# Antibody mutations against a T9SS type A sorting domain-containing protein

The target is a T9SS type A sorting domain-containing protein from Phnomibacter ginsenosidimutans.

Target sequence: MFVLNCMLATGQQITYSIADAAGRILMTNKQAVQQGMSQVSVDVSRMPAGILYLQIQTQDGQRTVQKLMKQ

Starting antibody Fv, each chain numbered sequentially: VH: EVQLVESGGGLVKPGGSLRLSCAASGFTISNDAFNWVRQAPGKGLEWVGRIMSKAFGYPTDYAAPVKGRFTISRDDSKNTLYLQMNSLKSEDTAVYYCTTTGRPEDEPSARDYWGQGTLVTVSS VL: QSVLTQPPSVSGAPGQRVTISCTGSSSNIGYSYYVYWYQQLPGTAPKLIIYGNNKRPSGVPDRFSASKSGPSASLAITGLQAEDEADYYCQSGGRSPSTAVVFGTGTKVTVL

Predicted complex (target, then binder):
């Protein structure tokens, strides 16, 4: 489980993608997130071990990238 | 038709430099990650490195034998990838392939394009 | 260093089944790592034939199949045909950025 803190000007749907070390997209999901500060939980329990790249994009155009090491 | 074409290979002396290019046609590369993979004559495949797409901010990673000597870059506006190879050694002699593992909207996550390769020979 | 070990060669008559093993020498292949398989015909670039342990890309015949059990993966070719004569590589990941993508040692399939 990986948790991101988000500050959003409006309630909106976010899109996130997970890629492996070779850059292969393993999943893409959408999640509704409330206006203001909230936490987005990303379940990586079914992802392969190794390096994962998490990219999050909001409907209002914000983008966040995180590099994860999953056991 | 989708194509990846490597170029820039050739004969170079140890310690020299080469810059390989990988030109894409039939698709726009901006959403794809790219890997460089090499194959010494008569030998197996060896991963060289990877550059992520714009969405992930273009991070690169390299195999240990080439880290610090090789640099992967891309110019999405020219639909082209590059591999800068410095301080070349005889063990860098190989056919170099570029390959994409992008996220095809019209095909499941199995999209896999390879160029035909370009030969780099490092010899005195 | 992480290595994915494959037999150097396997052979079979047309119509037979052959299998190719892929075994990790460290923690680079286990329950959590995905395994991919590539076919390389003589004089050509590799082609992906299995992704995500056991899934076939569009256009790959269903006589190619793969499985993974613990630290071992296996590619099977049933109904062996002359055009299956090629080199086959497994590919997985490792624990560090410098070993993030690891290819197997390769297996030559010969059709008798």
């Amino acid at each position: 489980m990986f948790v991101l803190n988000c500050m959003l000007a409006t309630g909106q749907q976010i899109t996130y993608s997970i890629a492996d070390a070779a850059g292969r997209i393993l999943m893409t999901n959408k999640q509704a997130v409330q206006q203001g500060m909230s936490q987005v939980s990303v379940d990586v329990s079914r992802m392969p071990a190794g390096i994962l790249y998490l990219q999050i994009q909001t409907q209002d155009g914000q983008r966040t990238v995180q590099k994860l090491m999953k056991q | 038709e989708v194509q990846l074409v490597e170029s820039g290979g050739g004969l170079v002396k140890p310690g020299g430099s080469l810059r390989l290019s990988c030109a894409a046609s039939g698709f726009t590369i901006s959403n794809d990650a790219f890997n460089w993979v090499r194959q010494a004559p008569g030998k197996g495949l060896e991963w060289v490195g990877r550059i992520m797409s714009k969405a992930f901010g273009y991070p690169t990673d390299y195999a240990a034998p080439v880290k610090g000597r090789f640099t992967i870059s891309r110019d999405d506006s020219k639909n082209t990838l590059y591999l800068q190879m410095n301080s070349l050694k005889s063990e860098d002699t190989a056919v170099y392939y570029c390959t994409t593992t992008g996220r095809p909207e019209d095909e499941p996550s199995a999209r896999d394009y390879w160029g035909q390769g370009t030969l780099v020979t490092v010899s005195s | 260093q992480s290595v994915l070990t494959q037999p150097p060669s396997v052979s079979g008559a047309p119509g037979q089944r052959v299998t190719i093993s892929c075994t990790g020498s460290s923690s680079n292949i286990g329950y959590s790592y995905y395994v991919y398989w590539y076919q390389q015909l003589p004089g050509t670039a590799p082609k992906l034939i299995i992704y995500g342990n056991n899934k076939r890309p569009s256009g790959v015949p269903d006589r190619f199949s793969a499985s993974k059990s613990g630290p071992s993966a296996s590619l099977a070719i049933t109904g062996l045909q002359a055009e299956d004569e090629a080199d086959y590589y497994c590919q997985s990941g490792g624990r560090s950025p410098s070993t993030a993508v690891v290819f197997g040692t390769g297996t030559k399939v010969t059709v008798l």

All structures and binding effects here are computed, and would need experiments to confirm them.

## Heavy T101Q + light Y34E

What happens with glutamine in CDR-H3 and glutamate in CDR-L1?

Prediction: The variant ranks lower than the starting design, which remains the working design. Heavy T101 hydrogen-bonds to the target's A22 backbone and touches its R24, while light Y34 lies against target L26 and P48. The variant has no reliable pose, so either the longer side chain or the lost ring could be responsible.

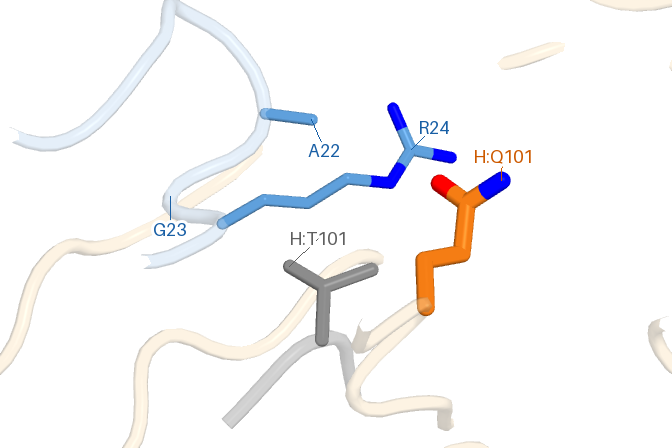
Heavy T101Q near target A22, G23 and R24, with the old side chain gray, the new one orange and target residues blue. In every panel, a dashed line is a polar contact in that particular model; the text counts only contacts that most of the models share.

## Heavy M52F + heavy T101S

How does an aromatic ring in CDR-H2 combine with a smaller CDR-H3 residue?

Prediction: This is a better predicted binder and becomes the working design. Heavy F52 keeps methionine's contacts with target G23 and Y53 and adds A19, plausibly covering the strand surface more fully. Heavy S101 touches target G23 and R24 but lacks the bond to A22 in this model. Heavy A55 also loses a backbone bond to target R63, and heavy R103 leaves target I25. Neither mutation can be credited alone.

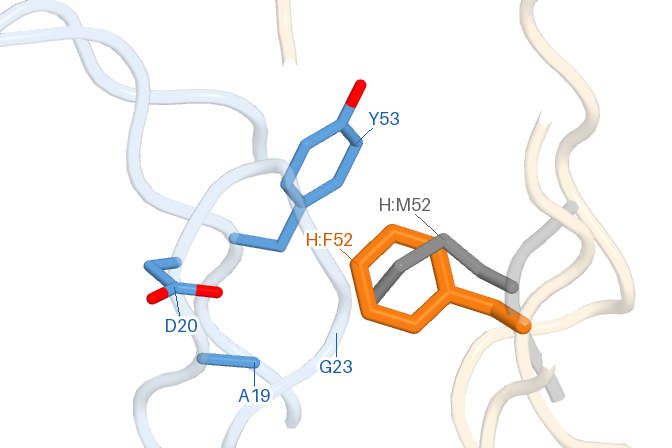
Heavy M52F beside target A19, G23 and Y53.

## Heavy F56I

Can isoleucine stand in for phenylalanine in CDR-H2?

Prediction: The mutation is predicted to weaken binding greatly and is dropped. Heavy F56 spans target A19, I25, Y53, Q55 and V65; with isoleucine, no dependable pose emerges. Hydrophobicity alone seems insufficient, probably because a short, branched side chain cannot cover what a flat ring does.

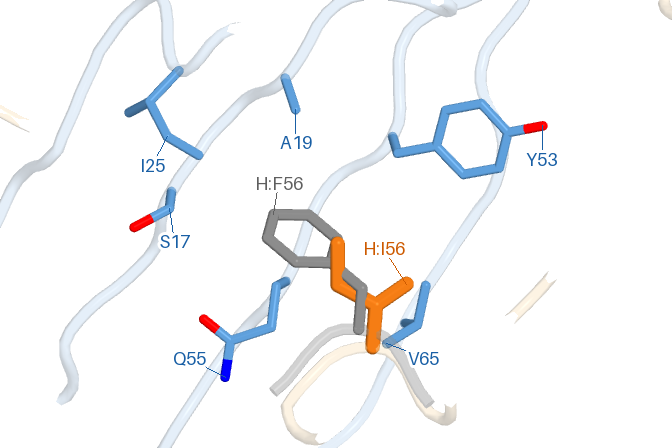
Heavy F56I, laid onto the earlier pose, with target A19, I25, Y53, Q55 and V65.

## Light Y36D

What does aspartate do in place of this CDR-L1 tyrosine?

Prediction: The variant ranks far lower and is discarded. Light Y36 rests against target R24. Aspartate might seem a natural partner for arginine, yet the complex can no longer be modelled with confidence. The ring probably supplies a surface that a small carboxylate cannot.

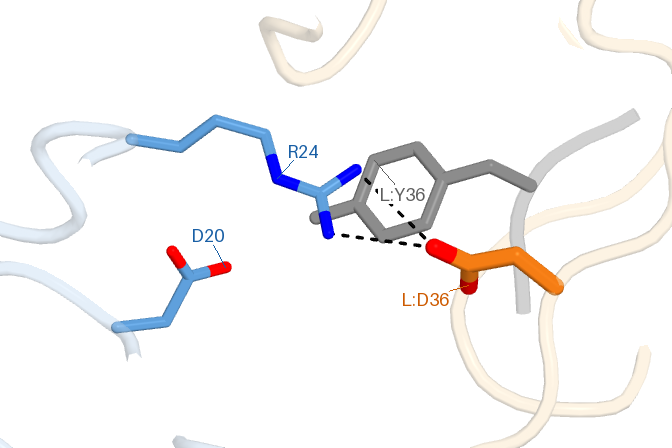
Light Y36D near target D20 and R24.

## Light G93D

How does the design respond to aspartate in CDR-L3?

Prediction: The mutation is predicted to be helpful and joins the working design. Light G93 has no consistent target contact, whereas D93 sits near target D20, a like charge that would normally repel it. Heavy R103 regains target I25. These contacts do not readily explain the gain, though attraction to nearby target R24 may contribute.

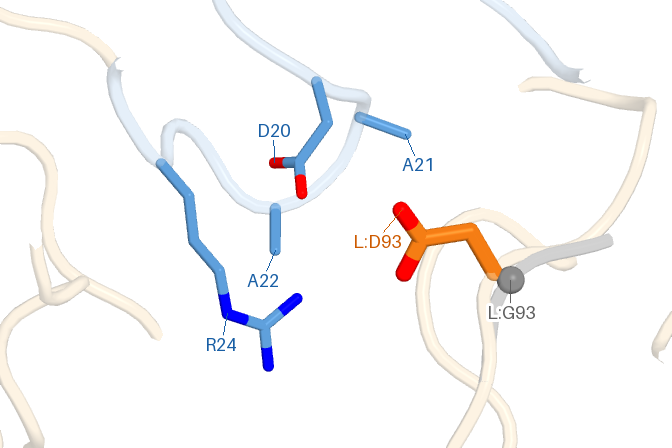
Light G93D with target D20, A21, A22 and R24.

## Light S32A + light Y34K

What follows from placing alanine and lysine in CDR-L1?

Prediction: The pair makes a much poorer predicted binder and is set aside. Light S32 forms a backbone-to-backbone hydrogen bond with target A49, which A32 merely grazes. Light K34 still touches target P48, as tyrosine does. Heavy F56 gains target S17, but light Y38 loses its bond to target R24 and heavy R103 leaves target I25. The lost hydrogen bonds may explain the drop, whichever mutation causes it.

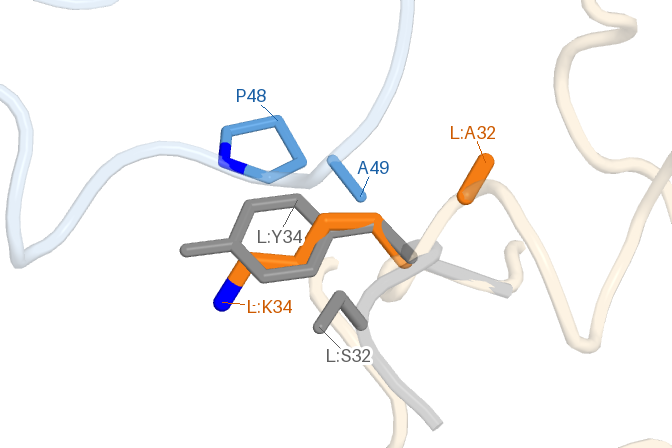
Light S32A + light Y34K near target P48 and A49, with the old binder laid onto the new pose.

## Heavy R103D

What is the effect of reversing a charge in CDR-H3?

Prediction: The reversal is predicted to be harmless but brings no gain, so arginine stays. Both side chains touch target I25. That partner is uncharged, which may be why the sign of the charge matters little.

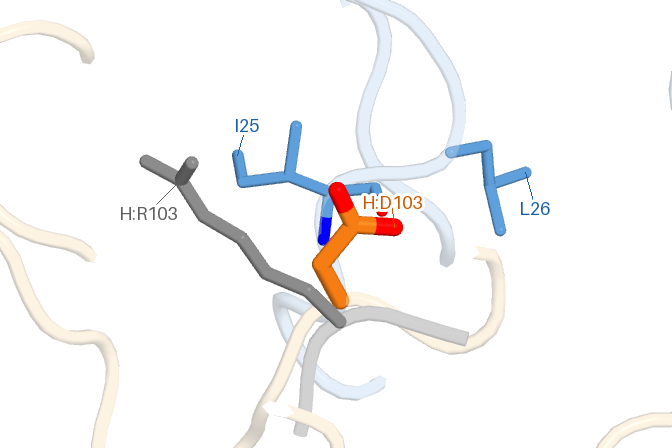
Heavy R103D beside target I25 and L26.

## Heavy F56Q + light A100L

How does glutamine in CDR-H2 fare alongside leucine in CDR-L3?

Prediction: The variant ranks lower and is not kept. Heavy Q56 retains only target Q55 from the ring's broad patch, and heavy R103 leaves target I25. Light L100 meets target A21 more fully than alanine does, light V101 also reaches it, and light Y34 gains target L26. Given the F56I result, losing the ring probably outweighs these additions.

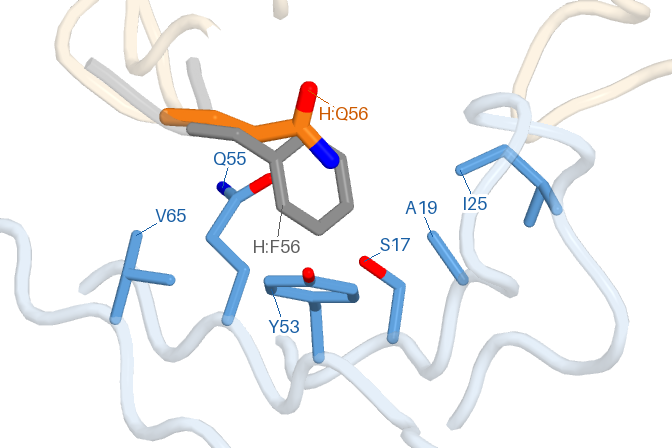
Heavy F56Q with target A19, I25, Y53, Q55 and V65.

## Light Y33F + light S96L

What comes of removing a hydroxyl from each of CDR-L1 and CDR-L3?

Prediction: Together the mutations are predicted to weaken binding sharply, and both are dropped. Light Y33 lies against target A49 and G50, but F33 only brushes A49. Light L96, like serine, hardly reaches target I51. The pose shifts, costing the bond from light S32 to target A49 and the contacts of light P97 with target I51 and heavy R103 with target I25. Either mutation might trigger the shift.

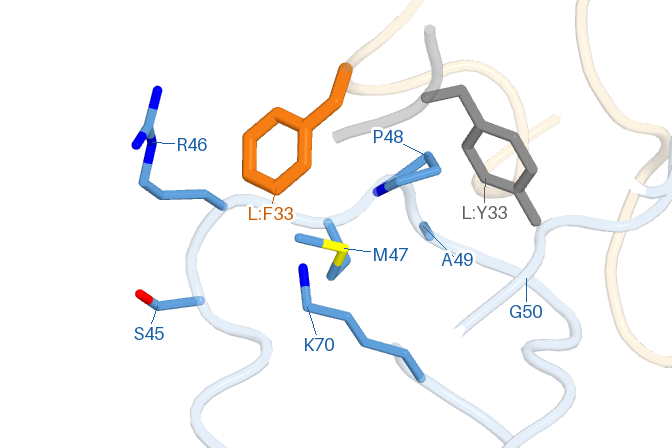
Light Y33F near target P48, A49 and G50.

## Heavy R50L + heavy S101T

What if CDR-H2 takes a leucine while CDR-H3 returns to threonine?

Prediction: This is a far poorer predicted binder, so the working design stands. Heavy L50 still touches target A22 but cannot make arginine's hydrogen bond to the target's A21 backbone. Heavy S101, which bonds to the target's A22 backbone in the current model, gives way to a threonine that only contacts target A22 and R24. Heavy F52 loses target A19, while light Y34 gains target L26. Since the starting design accommodates threonine, R50L is the likelier cause, though it is not tested alone.

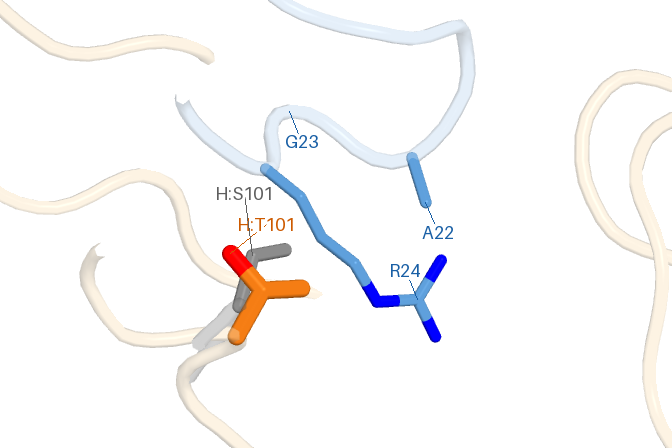
Heavy S101T beside target A22, G23 and R24.

## Heavy R103K

Does it matter which basic residue occupies this CDR-H3 position?

Prediction: The variant ranks about the same, and arginine is retained. Heavy K103 has no persistent target contact, whereas arginine touches target I25. Together with R103D, this suggests that the side chain contributes little here.

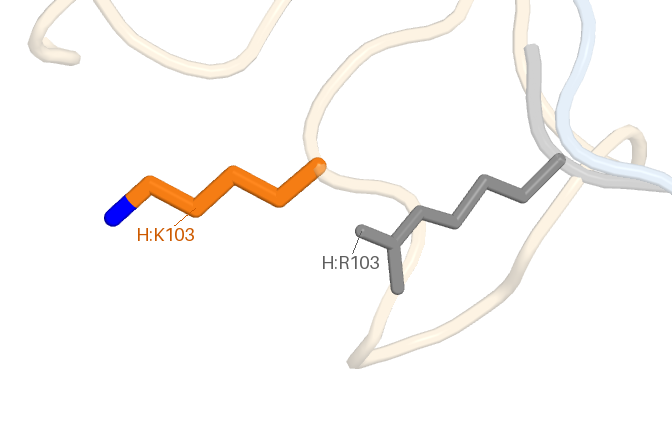
Heavy R103K, with the old binder laid onto the new pose and no target residue close enough to draw.

## Heavy A33Y + light Q91Y

How do tyrosines in CDR-H1 and CDR-L3 affect the design?

Prediction: They are predicted to be very harmful and are not adopted. Heavy A33 sits against target G23, and light Q91 hydrogen-bonds to target R24. The variant cannot be placed reliably. Bulky rings may crowd these close contacts, but their separate effects are unknown.

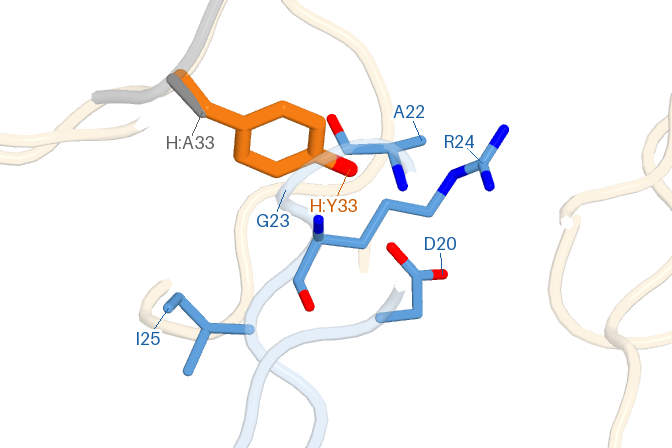
Heavy A33Y, laid onto the earlier pose, near target A22, G23 and R24.

## Light Y36E

How does glutamate, longer than aspartate, behave at this CDR-L1 position?

Prediction: It too ranks far lower and is discarded. The contact of light Y36 with target R24 gives way to an uncertain pose. With both acids faring badly, opposite charge appears to be no substitute for the ring, regardless of reach.

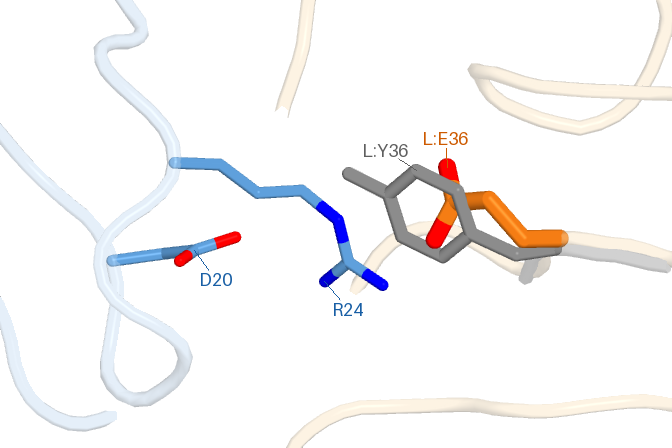
Light Y36E, laid onto the earlier pose, with target D20 and R24.

## Light Y34S + light V101P

What results from serine in CDR-L1 and proline in CDR-L3?

Prediction: The variant is a much poorer predicted binder and is left behind. Light Y34 covers target P48 and light V101 touches target A22, but no trustworthy pose survives their replacement. Serine offers less surface, and proline may distort its loop; either could account for the result.

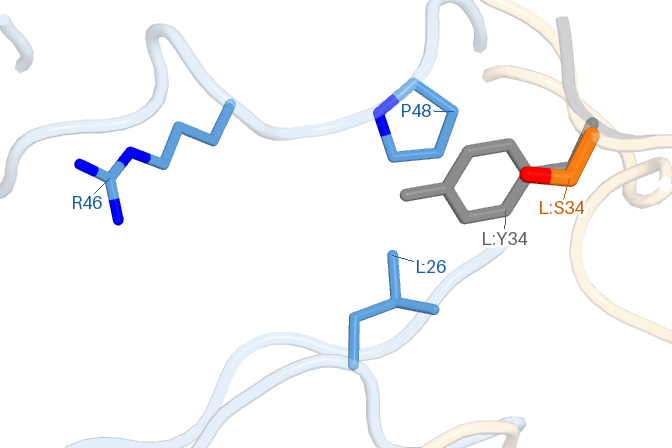
Light Y34S, laid onto the earlier pose, near target L26, R46 and P48.

## Light Y36W + light A100D

What is the outcome of tryptophan in CDR-L1 with aspartate in CDR-L3?

Prediction: The combination ranks far lower and is not carried forward. Light W36 still lies against target R24, and light D100, like alanine, scarcely meets target A21. Light Y34 gains a bond to the target's R46 backbone, light S96 reaches target G50, and light T99 replaces light P97 against target I51. These contacts do not explain so large a drop.

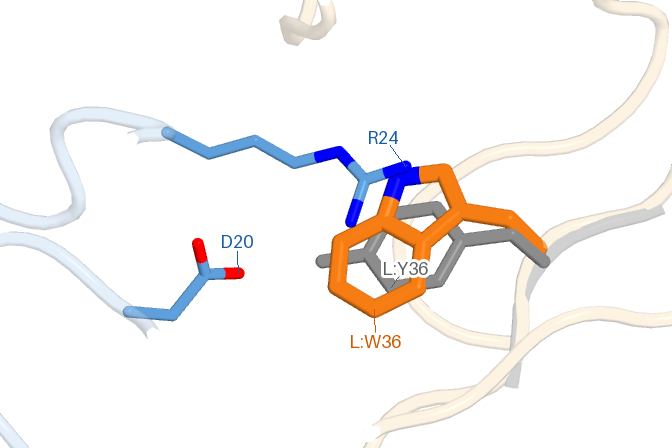
Light Y36W with target D20 and R24.

## Heavy P104L + light S32G

What happens when CDR-H3 loses a proline and CDR-L1 gains a glycine?

Prediction: The pair is predicted to strengthen binding and enters the working design. Heavy L104 keeps proline's contact with target R24 and adds a backbone-to-backbone hydrogen bond with target I25. Unlike proline, leucine has a backbone NH to donate, which may help the loop pair with this strand. Light G32 gives up serine's packing against target A49 but preserves the backbone bond. The new bond is a plausible benefit, though neither mutation is isolated.

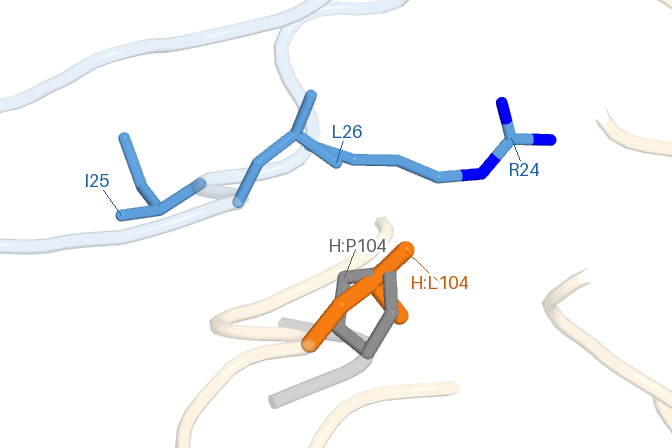
Heavy P104L beside target R24, I25 and L26.

## Light D93F

How does phenylalanine compare with aspartate in CDR-L3?

Prediction: The variant ranks lower, so aspartate stays. In the current model, light D93 forms a salt bridge with target R24 despite lying near target D20. Light F93 touches target D20 and A21 but cannot form that bridge. Heavy G102 and L104 also lose their backbone bonds to target I25, and light P97 leaves target I51. Aspartate's advantage over both glycine and phenylalanine suggests that its charge is useful here.

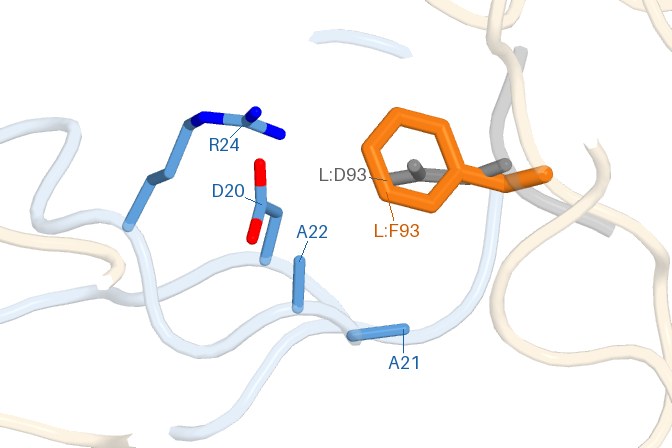
Light D93F with target D20, A21, A22 and R24.

## The best design and what the predictions favor

The best design carries heavy M52F + T101S + P104L and light S32G + G93D. It is a far better predicted binder than the starting design, with a confidently modelled interface.

Its sequence is: VH: EVQLVESGGGLVKPGGSLRLSCAASGFTISNDAFNWVRQAPGKGLEWVGRIFSKAFGYPTDYAAPVKGRFTISRDDSKNTLYLQMNSLKSEDTAVYYCTTSGRLEDEPSARDYWGQGTLVTVSS VL: QSVLTQPPSVSGAPGQRVTISCTGSSSNIGYGYYVYWYQQLPGTAPKLIIYGNNKRPSGVPDRFSASKSGPSASLAITGLQAEDEADYYCQSDGRSPSTAVVFGTGTKVTVL

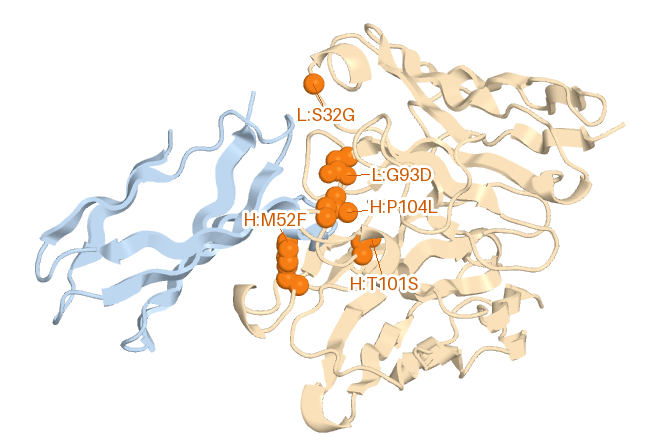
The whole final complex, with the target pale blue, the binder pale orange and side chains that differ from the start as orange spheres.

The predictions favor surrounding target R24 with complementary groups: a tyrosine ring at light 36, hydrogen-bond partners at light Y38 and Q91, and an acid at light 93. On the strand surface around target A19, I25 and Y53, they favor phenylalanine at heavy 56 and, less certainly, at heavy 52.

The target's exposed backbone also carries the interface. Heavy R50 and N35 bond to target A21 and A22, heavy G102 and L104 to target I25, and light G32 to target A49. The best design keeps small residues at heavy 33 and 101, and tyrosines at light 33 and 34 against the target's P48–G50 loop, although the evidence there comes from paired mutations. Heavy 103 tolerates either charge in the variants tried.

The clearest things to avoid are acids at light 36 and loss of the ring at heavy 56. Bulk beside target G23 and mutations that disturb the backbone hydrogen bonds also look unfavorable in these predictions.